# A nanobody against a YybH family protein

Target, a YybH family protein from Caulobacteraceae: MNRIEMKEFADSWISGWNNHDLDSILAHYEEDIVLYSPMIVPVTGEAKSSVTGRVALRAYWKQALKLAPDLQFDLQSVLLGNDALTILYRNQVGRAASETFVFTEKNLVALSVATYATPQSIEDRRLTAVECQ

Starting nanobody, numbered sequentially along the chain: QVQLQESGGGLEQPGGSLRLSCATSGVFALMDAIGWYRQAPGKQRELVATFIFGVIRKYADFVEGRFTISRDNAKNTVYLQMNGLRPEDTAVYYCHAKIDDVLEGKEYNYWGQGTQVTVSS

Here is the predicted structure of the unmutated complex.
Amino acid sequence: MNRIEMKEFADSWISGWNNHDLDSILAHYEEDIVLYSPMIVPVTGEAKSSVTGRVALRAYWKQALKLAPDLQFDLQSVLLGNDALTILYRNQVGRAASETFVFTEKNLVALSVATYATPQSIEDRRLTAVECQ
Amino acid sequence: QVQLQESGGGLEQPGGSLRLSCATSGVFALMDAIGWYRQAPGKQRELVATFIFGVIRKYADFVEGRFTISRDNAKNTVYLQMNGLRPEDTAVYYCHAKIDDVLEGKEYNYWGQGTQVTVSS
């Protein structure tokens, strides 16, 4: 997948989510896709934090949109790899998130990992340069 | 620190409606949970409805579709629309916010002072 195709994928993925168009999103995915996300447990009520297969993924996403009908993503940046990319975005409450995609030779997503920002401590931002003196 | 202020409680008849409001000093982007608990006299505080990670709505089973949680992101305000009120809904209703500081391994829970809801028997 070249850089133009990766940019087009990112724009399509964001647009698909903002239109709540699961068919357009799923068109990018392999039949045996695996998604890891911390949202899977609260959405499904199951202990497993991964979803395997397009059928199960569609069901998970349909439930997620039911529980979050105001879902809206604001694209922040795209980070490029060789056969992978990461989309950095903010959701409808301003929470920073990332999703990393690994593509097959058919340019379809085989693996996806979602992660979400956590609050940062002010004390953790202040590194002490003790050894510099 | 997150400050939470509830309003909208009162006295209602069975089948009536109330809308609770919770004004927050924090932004929803930082909250791992924001929503409503209740406590009846002599009972433990129990979840009513919450947003998980600020976005996923979750309801206690006893709500049975009668209550709806919503939010106004611009006002940092969470609402609980309570319909079909029953005498067993009589309780103090508390706004609750949770922040999970993973880097420090600490969970912070913030509570409002509560608003009384009374449903006549």

All structures and outcomes here come from computer predictions of the interface, and none are measured.

## Around CDR3 and the neighbouring loops

The binder's E104, in CDR3, rests against the target's S121, near its acidic E123 and D124. How would E104->Y change engagement?

Result: Predicted engagement weakens. Tyrosine only grazes S121, and the lost contact may outweigh any relief from charge repulsion.

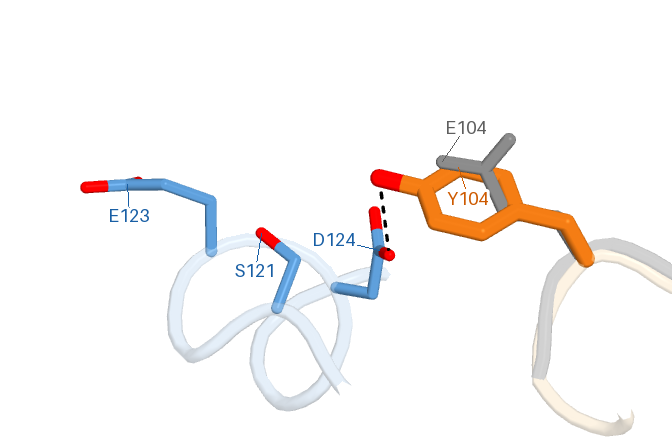
E104->Y near the target's S121, E123 and D124, with the old side chain gray, the new one orange and target residues blue. These views use one predicted model apiece and draw its polar contacts as dashes; the text follows the consensus of the predictions, so the two can differ.

In CDR2, I56 sits against the target's V43 and L67. After I56->K, does the binder hold on more or less avidly?

Result: Far less avidly, the prediction suggests. The mutant has no reliable docked position, probably because a charged side chain suits this hydrophobic patch poorly.

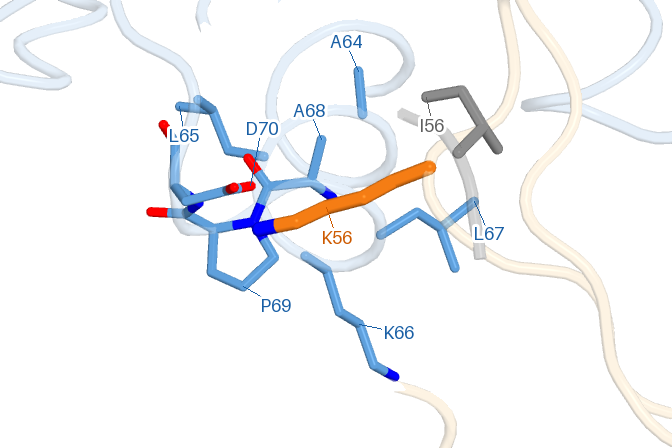
I56->K overlaid on the working design's pose, beside target residues A64 to D70.

CDR1's D32 forms a salt bridge with the target's R95. Is binding stronger or weaker with D32->E?

Result: Neither; it is predicted to be about equal, and D32 stays. The longer glutamate hardly reaches R95, while the binder's D101 picks up the target's R125. The bridge may be dispensable.

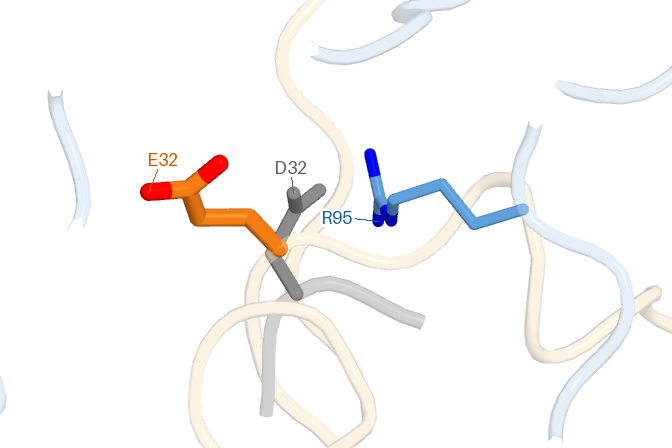
D32->E beside the target's R95.

CDR2's V55 touches the target's Q92 and V93, and E104 still meets its S121. Which binds more strongly, the working design or a mutant with V55->I and E104->R?

Result: They look equivalent in the model, so neither mutation is kept. Isoleucine also reaches the target's M39, while arginine finds no lasting partner. The effects could be small or could cancel.

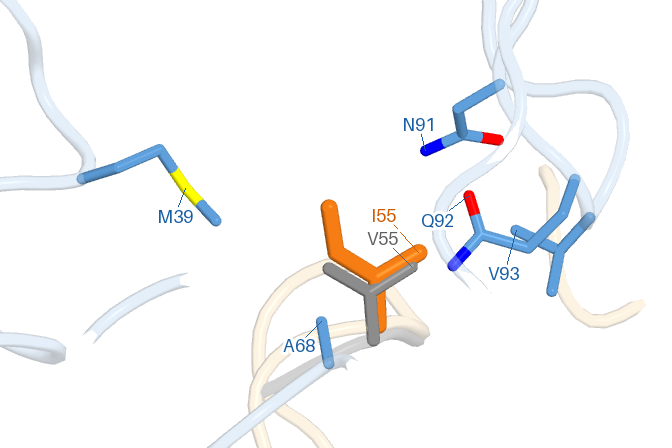
V55->I among the target's M39, Q92 and V93.

CDR3's D101 only brushes the target's P119 and S121. Would you expect D101->L to help?

Result: Yes, it is predicted to help, and L101 joins the working design. Leucine settles against both residues. The binder's Y108 gains the target's I122, although I99 loses P119. A proline ring offers nonpolar surface, which likely suits leucine better than a charged aspartate.

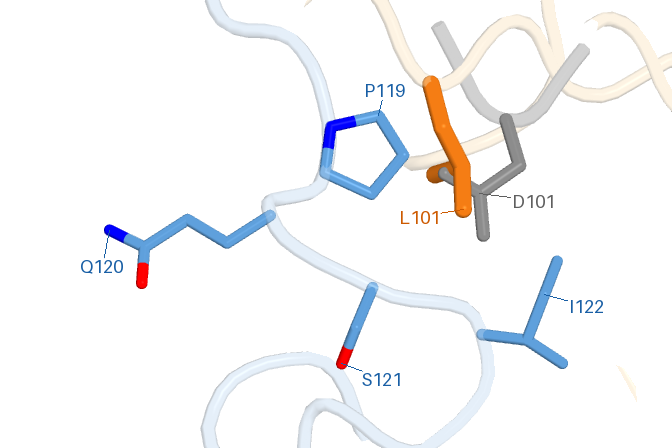
D101->L beside target residues P119 to I122.

## CDR1 and the surface around the target's V93

The binder's F28 lies against the target's V93. What does F28->L do to the bound state?

Result: The modelled complex is destabilised. Leucine makes no consistent contact, A29 loses the target's G94, and R57 loses a hydrogen bond to the backbone of the target's L67. The smaller side chain may be too short to hold the loop in place.

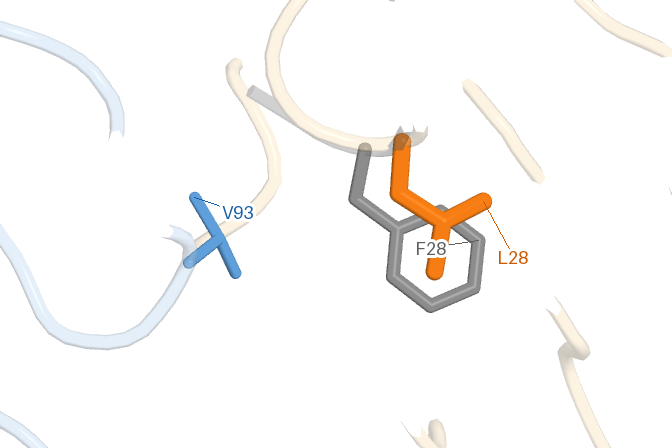
F28->L near the target's V93.

With F28 back against the target's V93, and E104 now just skimming its Q120, how would F28->Y together with E104->R change engagement?

Result: Computed engagement weakens. Tyrosine hardly meets V93, and arginine stays as peripheral as glutamate. The added hydroxyl may disturb the ring's fit, but this pair cannot show which mutation is responsible.

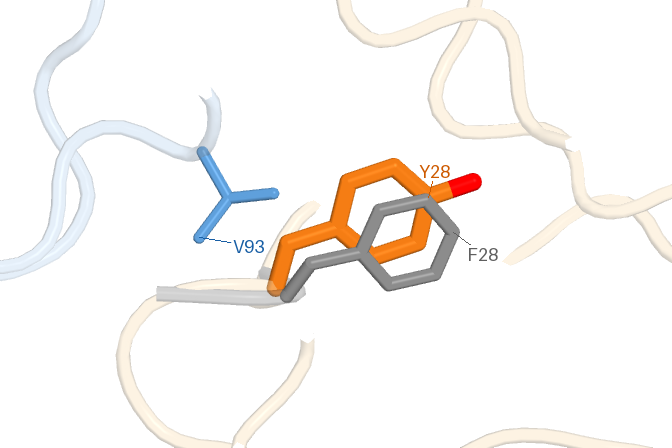
F28->Y near the target's V93.

V55 still contacts the target's Q92 and V93. After V55->I alone, is binding more or less avid?

Result: Apparently neither; predicted binding is unchanged, and valine stays. Isoleucine again adds the target's M39, so there seems to be room for an extra carbon but little reward for it.

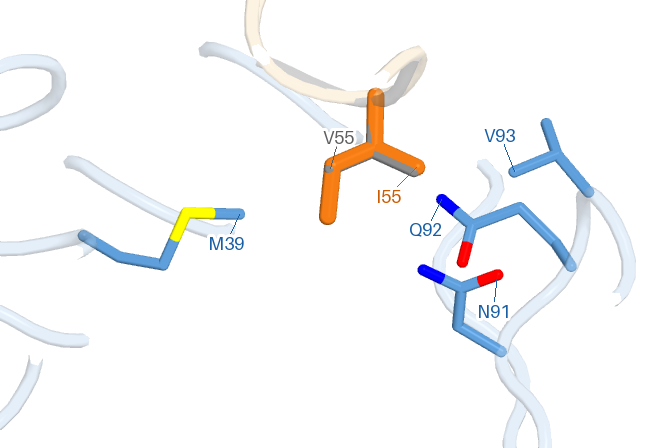
V55->I with the target's M39, N91, Q92 and V93.

## CDR2 and the target's helices

I56 leans on the target's V43 and L67. Does I56->F make binding stronger or weaker?

Result: Stronger, by prediction, and F56 enters the working design. The ring keeps both contacts and extends to the target's M39, A64 and A68. It probably fills a hydrophobic hollow that isoleucine only partly occupies, consistent with lysine faring so badly here.

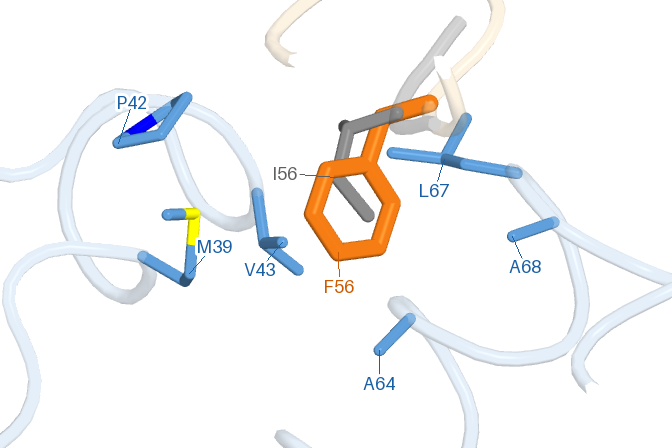
I56->F among the target's M39, V43, A64, L67 and A68.

CDR1's L30 touches the target's L127, and CDR2's F53 touches its M39 and P42. How does L30->F with F53->M rank against the working design?

Result: They are computed to be roughly level, and neither mutation is adopted. F30 adds the target's P119, while M53 keeps M39 and trades P42 for R95. Both positions remain hydrophobic, which may explain the tolerance.

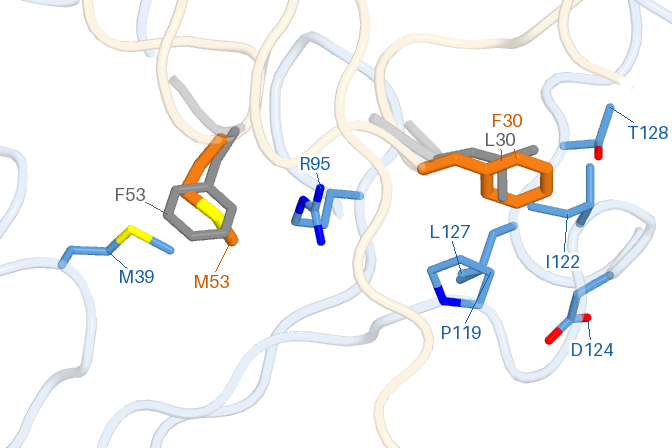
L30->F and F53->M near the target's M39, R95, P119 and L127.

The binder's R57 hydrogen-bonds to the backbone of the target's L67 through both its backbone and its side chain. It also rests on P69 and forms a salt bridge with D70. Should R57->K help?

Result: No, predicted engagement seems unaffected, and arginine stays. Lysine retains only the backbone-to-backbone bond, while the binder's L103 gains the target's Q120. The backbone pairing, which either residue can supply, may be what matters most.

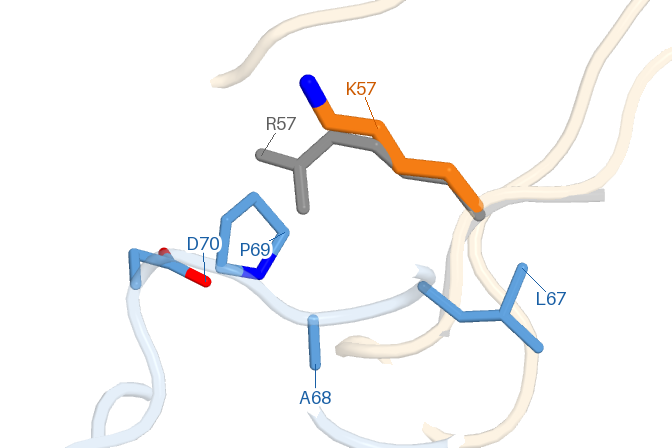
R57->K beside target residues L67 to D70.

I52 meets the target's P42, and F53 meets its M39 and P42. What is the impact of I52->L with F53->M on the bound state?

Result: It is predicted to be stabilised, and both mutations join the working design. L52 keeps P42, M53 keeps M39 but leaves P42, and D32 loses its salt bridge to the target's R95. These contacts do not explain the gain, and neither mutation is tested alone.

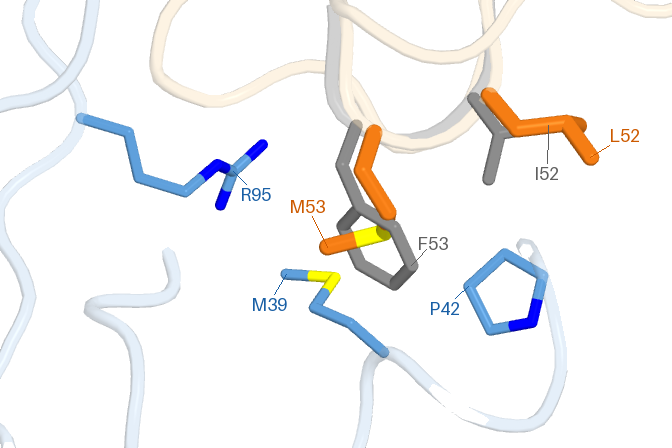
I52->L and F53->M near the target's M39, P42 and R95.

## The tip of CDR2

The binder's G54 makes only glancing contact with the target's V93. How would G54->H change engagement?

Result: Predicted engagement drops sharply. Histidine hydrogen-bonds to the target's N91 and presses against V93 and R95, and the D32 salt bridge returns. However, M31 loses its backbone hydrogen bond to R95, and V55 loses V93. The new side chain seems to make its contacts by displacing its neighbours.

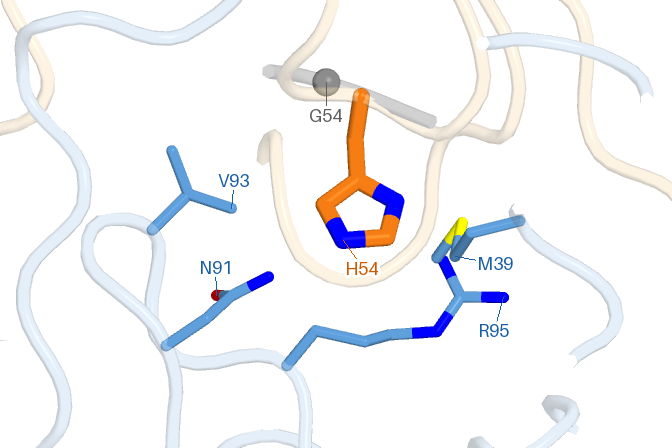
G54->H among the target's M39, N91, V93 and R95.

Starting again from glycine at the edge of the target's V93, does G54->L give more or less avid binding?

Result: Much less avid, according to the model. Leucine reaches V93 and K58 gains a hydrogen bond to the backbone of the target's P42, but F28 loses V93 and V55 loses the target's Q92. Since polar and nonpolar replacements both suffer, the loop probably needs glycine's small size or its unusual backbone freedom.

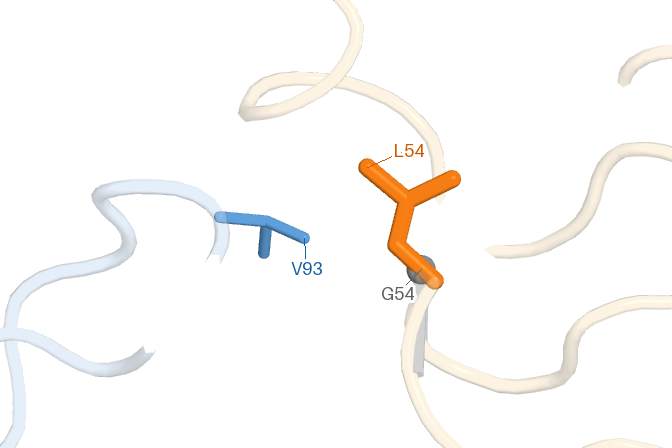
G54->L beside the target's V93.

V55 covers the target's Q92 and V93, while F56 spans its M39, V43, A64, L67 and A68. Is binding stronger or weaker with V55->P and F56->I?

Result: Far weaker, as computed. Proline touches only M39, isoleucine gains the target's P42 but gives up A64 and A68, and F28 loses V93. Undoing the earlier gain at position 56 likely contributes, and proline may distort the loop, though their shares cannot be separated.

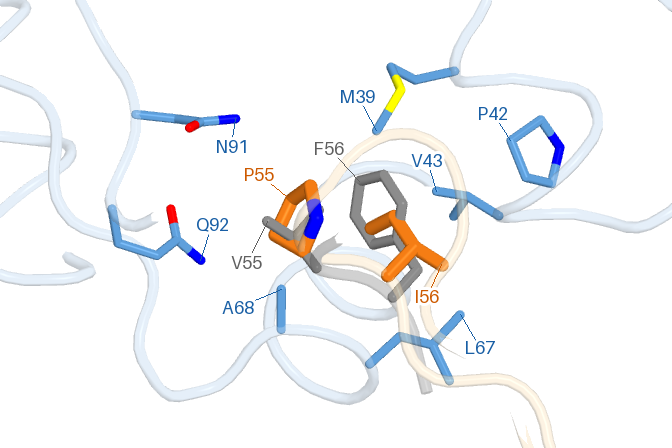
V55->P and F56->I near the target's M39, V43, L67 and Q92.

The binder's M53 rests on the target's M39. Which binds more strongly, the M53->I mutant or the working design?

Result: The working design, by a wide predicted margin. Isoleucine keeps M39 and adds the target's Y116. D32 regains its bridge to the target's R95, but A29 loses its backbone hydrogen bond to that residue. Unlike methionine and phenylalanine, isoleucine branches right next to the backbone, which may crowd this turn.

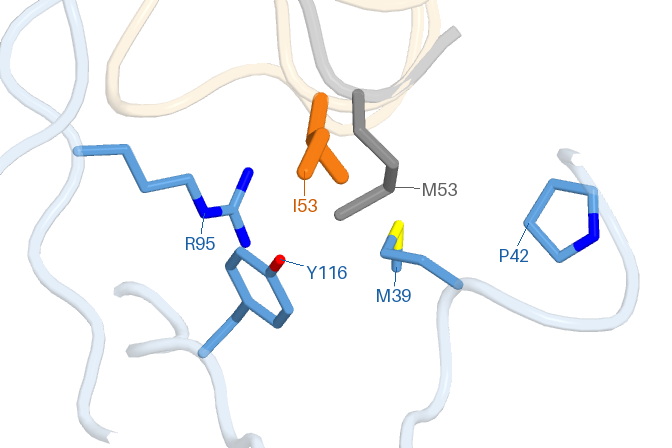
M53->I among the target's M39, P42, R95 and Y116.

## The outer edge of CDR3

E104 lightly brushes the target's Q120 and S121. Would you expect E104->D to help?

Result: No, it is predicted to hinder engagement. Aspartate keeps the same charge and the same faint contacts, so the interface offers no clear explanation.

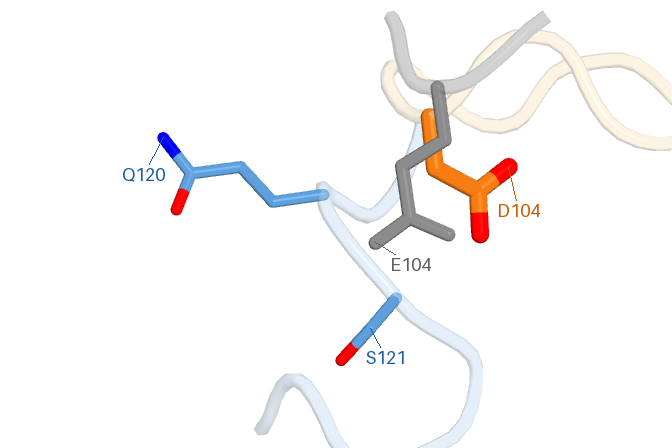
E104->D near the target's Q120 and S121.

The binder's Y108 lies against the target's I122. How does Y108->V affect the bound state?

Result: Its modelled stability is essentially unaltered, and tyrosine stays. Valine has no persistent target contact, while E104 settles against the target's S121. The I122 contact may be minor, or its loss may be offset.

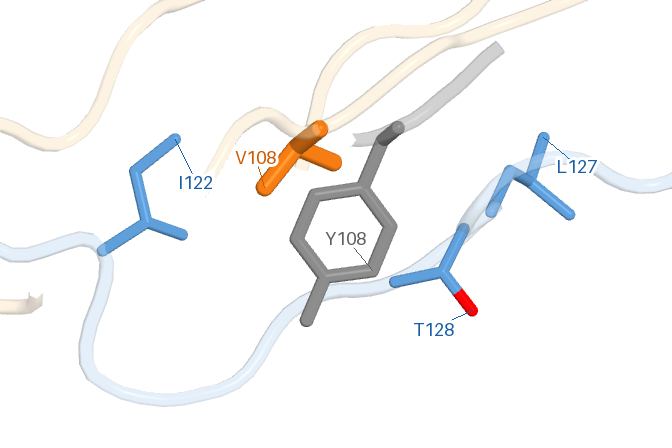
Y108->V near the target's I122, L127 and T128.

## What this target wants from a binder

The best design carries I52->L, F53->M, I56->F and D101->L. It is predicted to bind far better than the starting nanobody, with a confidently modelled interface.

Final sequence: QVQLQESGGGLEQPGGSLRLSCATSGVFALMDAIGWYRQAPGKQRELVATFLMGVFRKYADFVEGRFTISRDNAKNTVYLQMNGLRPEDTAVYYCHAKIDLVLEGKEYNYWGQGTQVTVSS

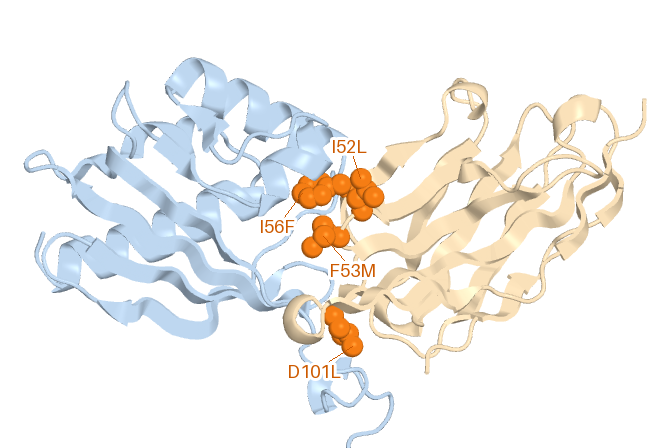
The final complex, with the target pale blue, the binder pale orange and side chains that differ from the start as orange spheres.

The predictions favor hydrophobic side chains shaped to their sites. The clearest cases are an aromatic ring at binder position 56, among the target's M39, V43, A64, L67 and A68, and leucine at 101, against its P119 and S121. They also favor L52 and M53 as a pair over the target's P42 and M39, phenylalanine at 28 against its V93, and glycine at 54. Position 55 takes valine or isoleucine.

Backbone hydrogen bonds appear worth preserving, from the binder's A29 and M31 to the target's R95 and from R57 to its L67. The framework residues R71 and N73 also engage the target's D70, Q92 and V93, but are untested. The salt bridges from D32 and R57 seem to matter less, as does the ring of Y108.

The predictions argue against lysine at 56, bulk at 54, isoleucine at 53, leucine at 28, and tyrosine or aspartate at 104. Proline at 55 and tyrosine at 28 are suspect, though each appears only in a double mutant. A new contact deserves caution when it costs the neighbouring residues theirs.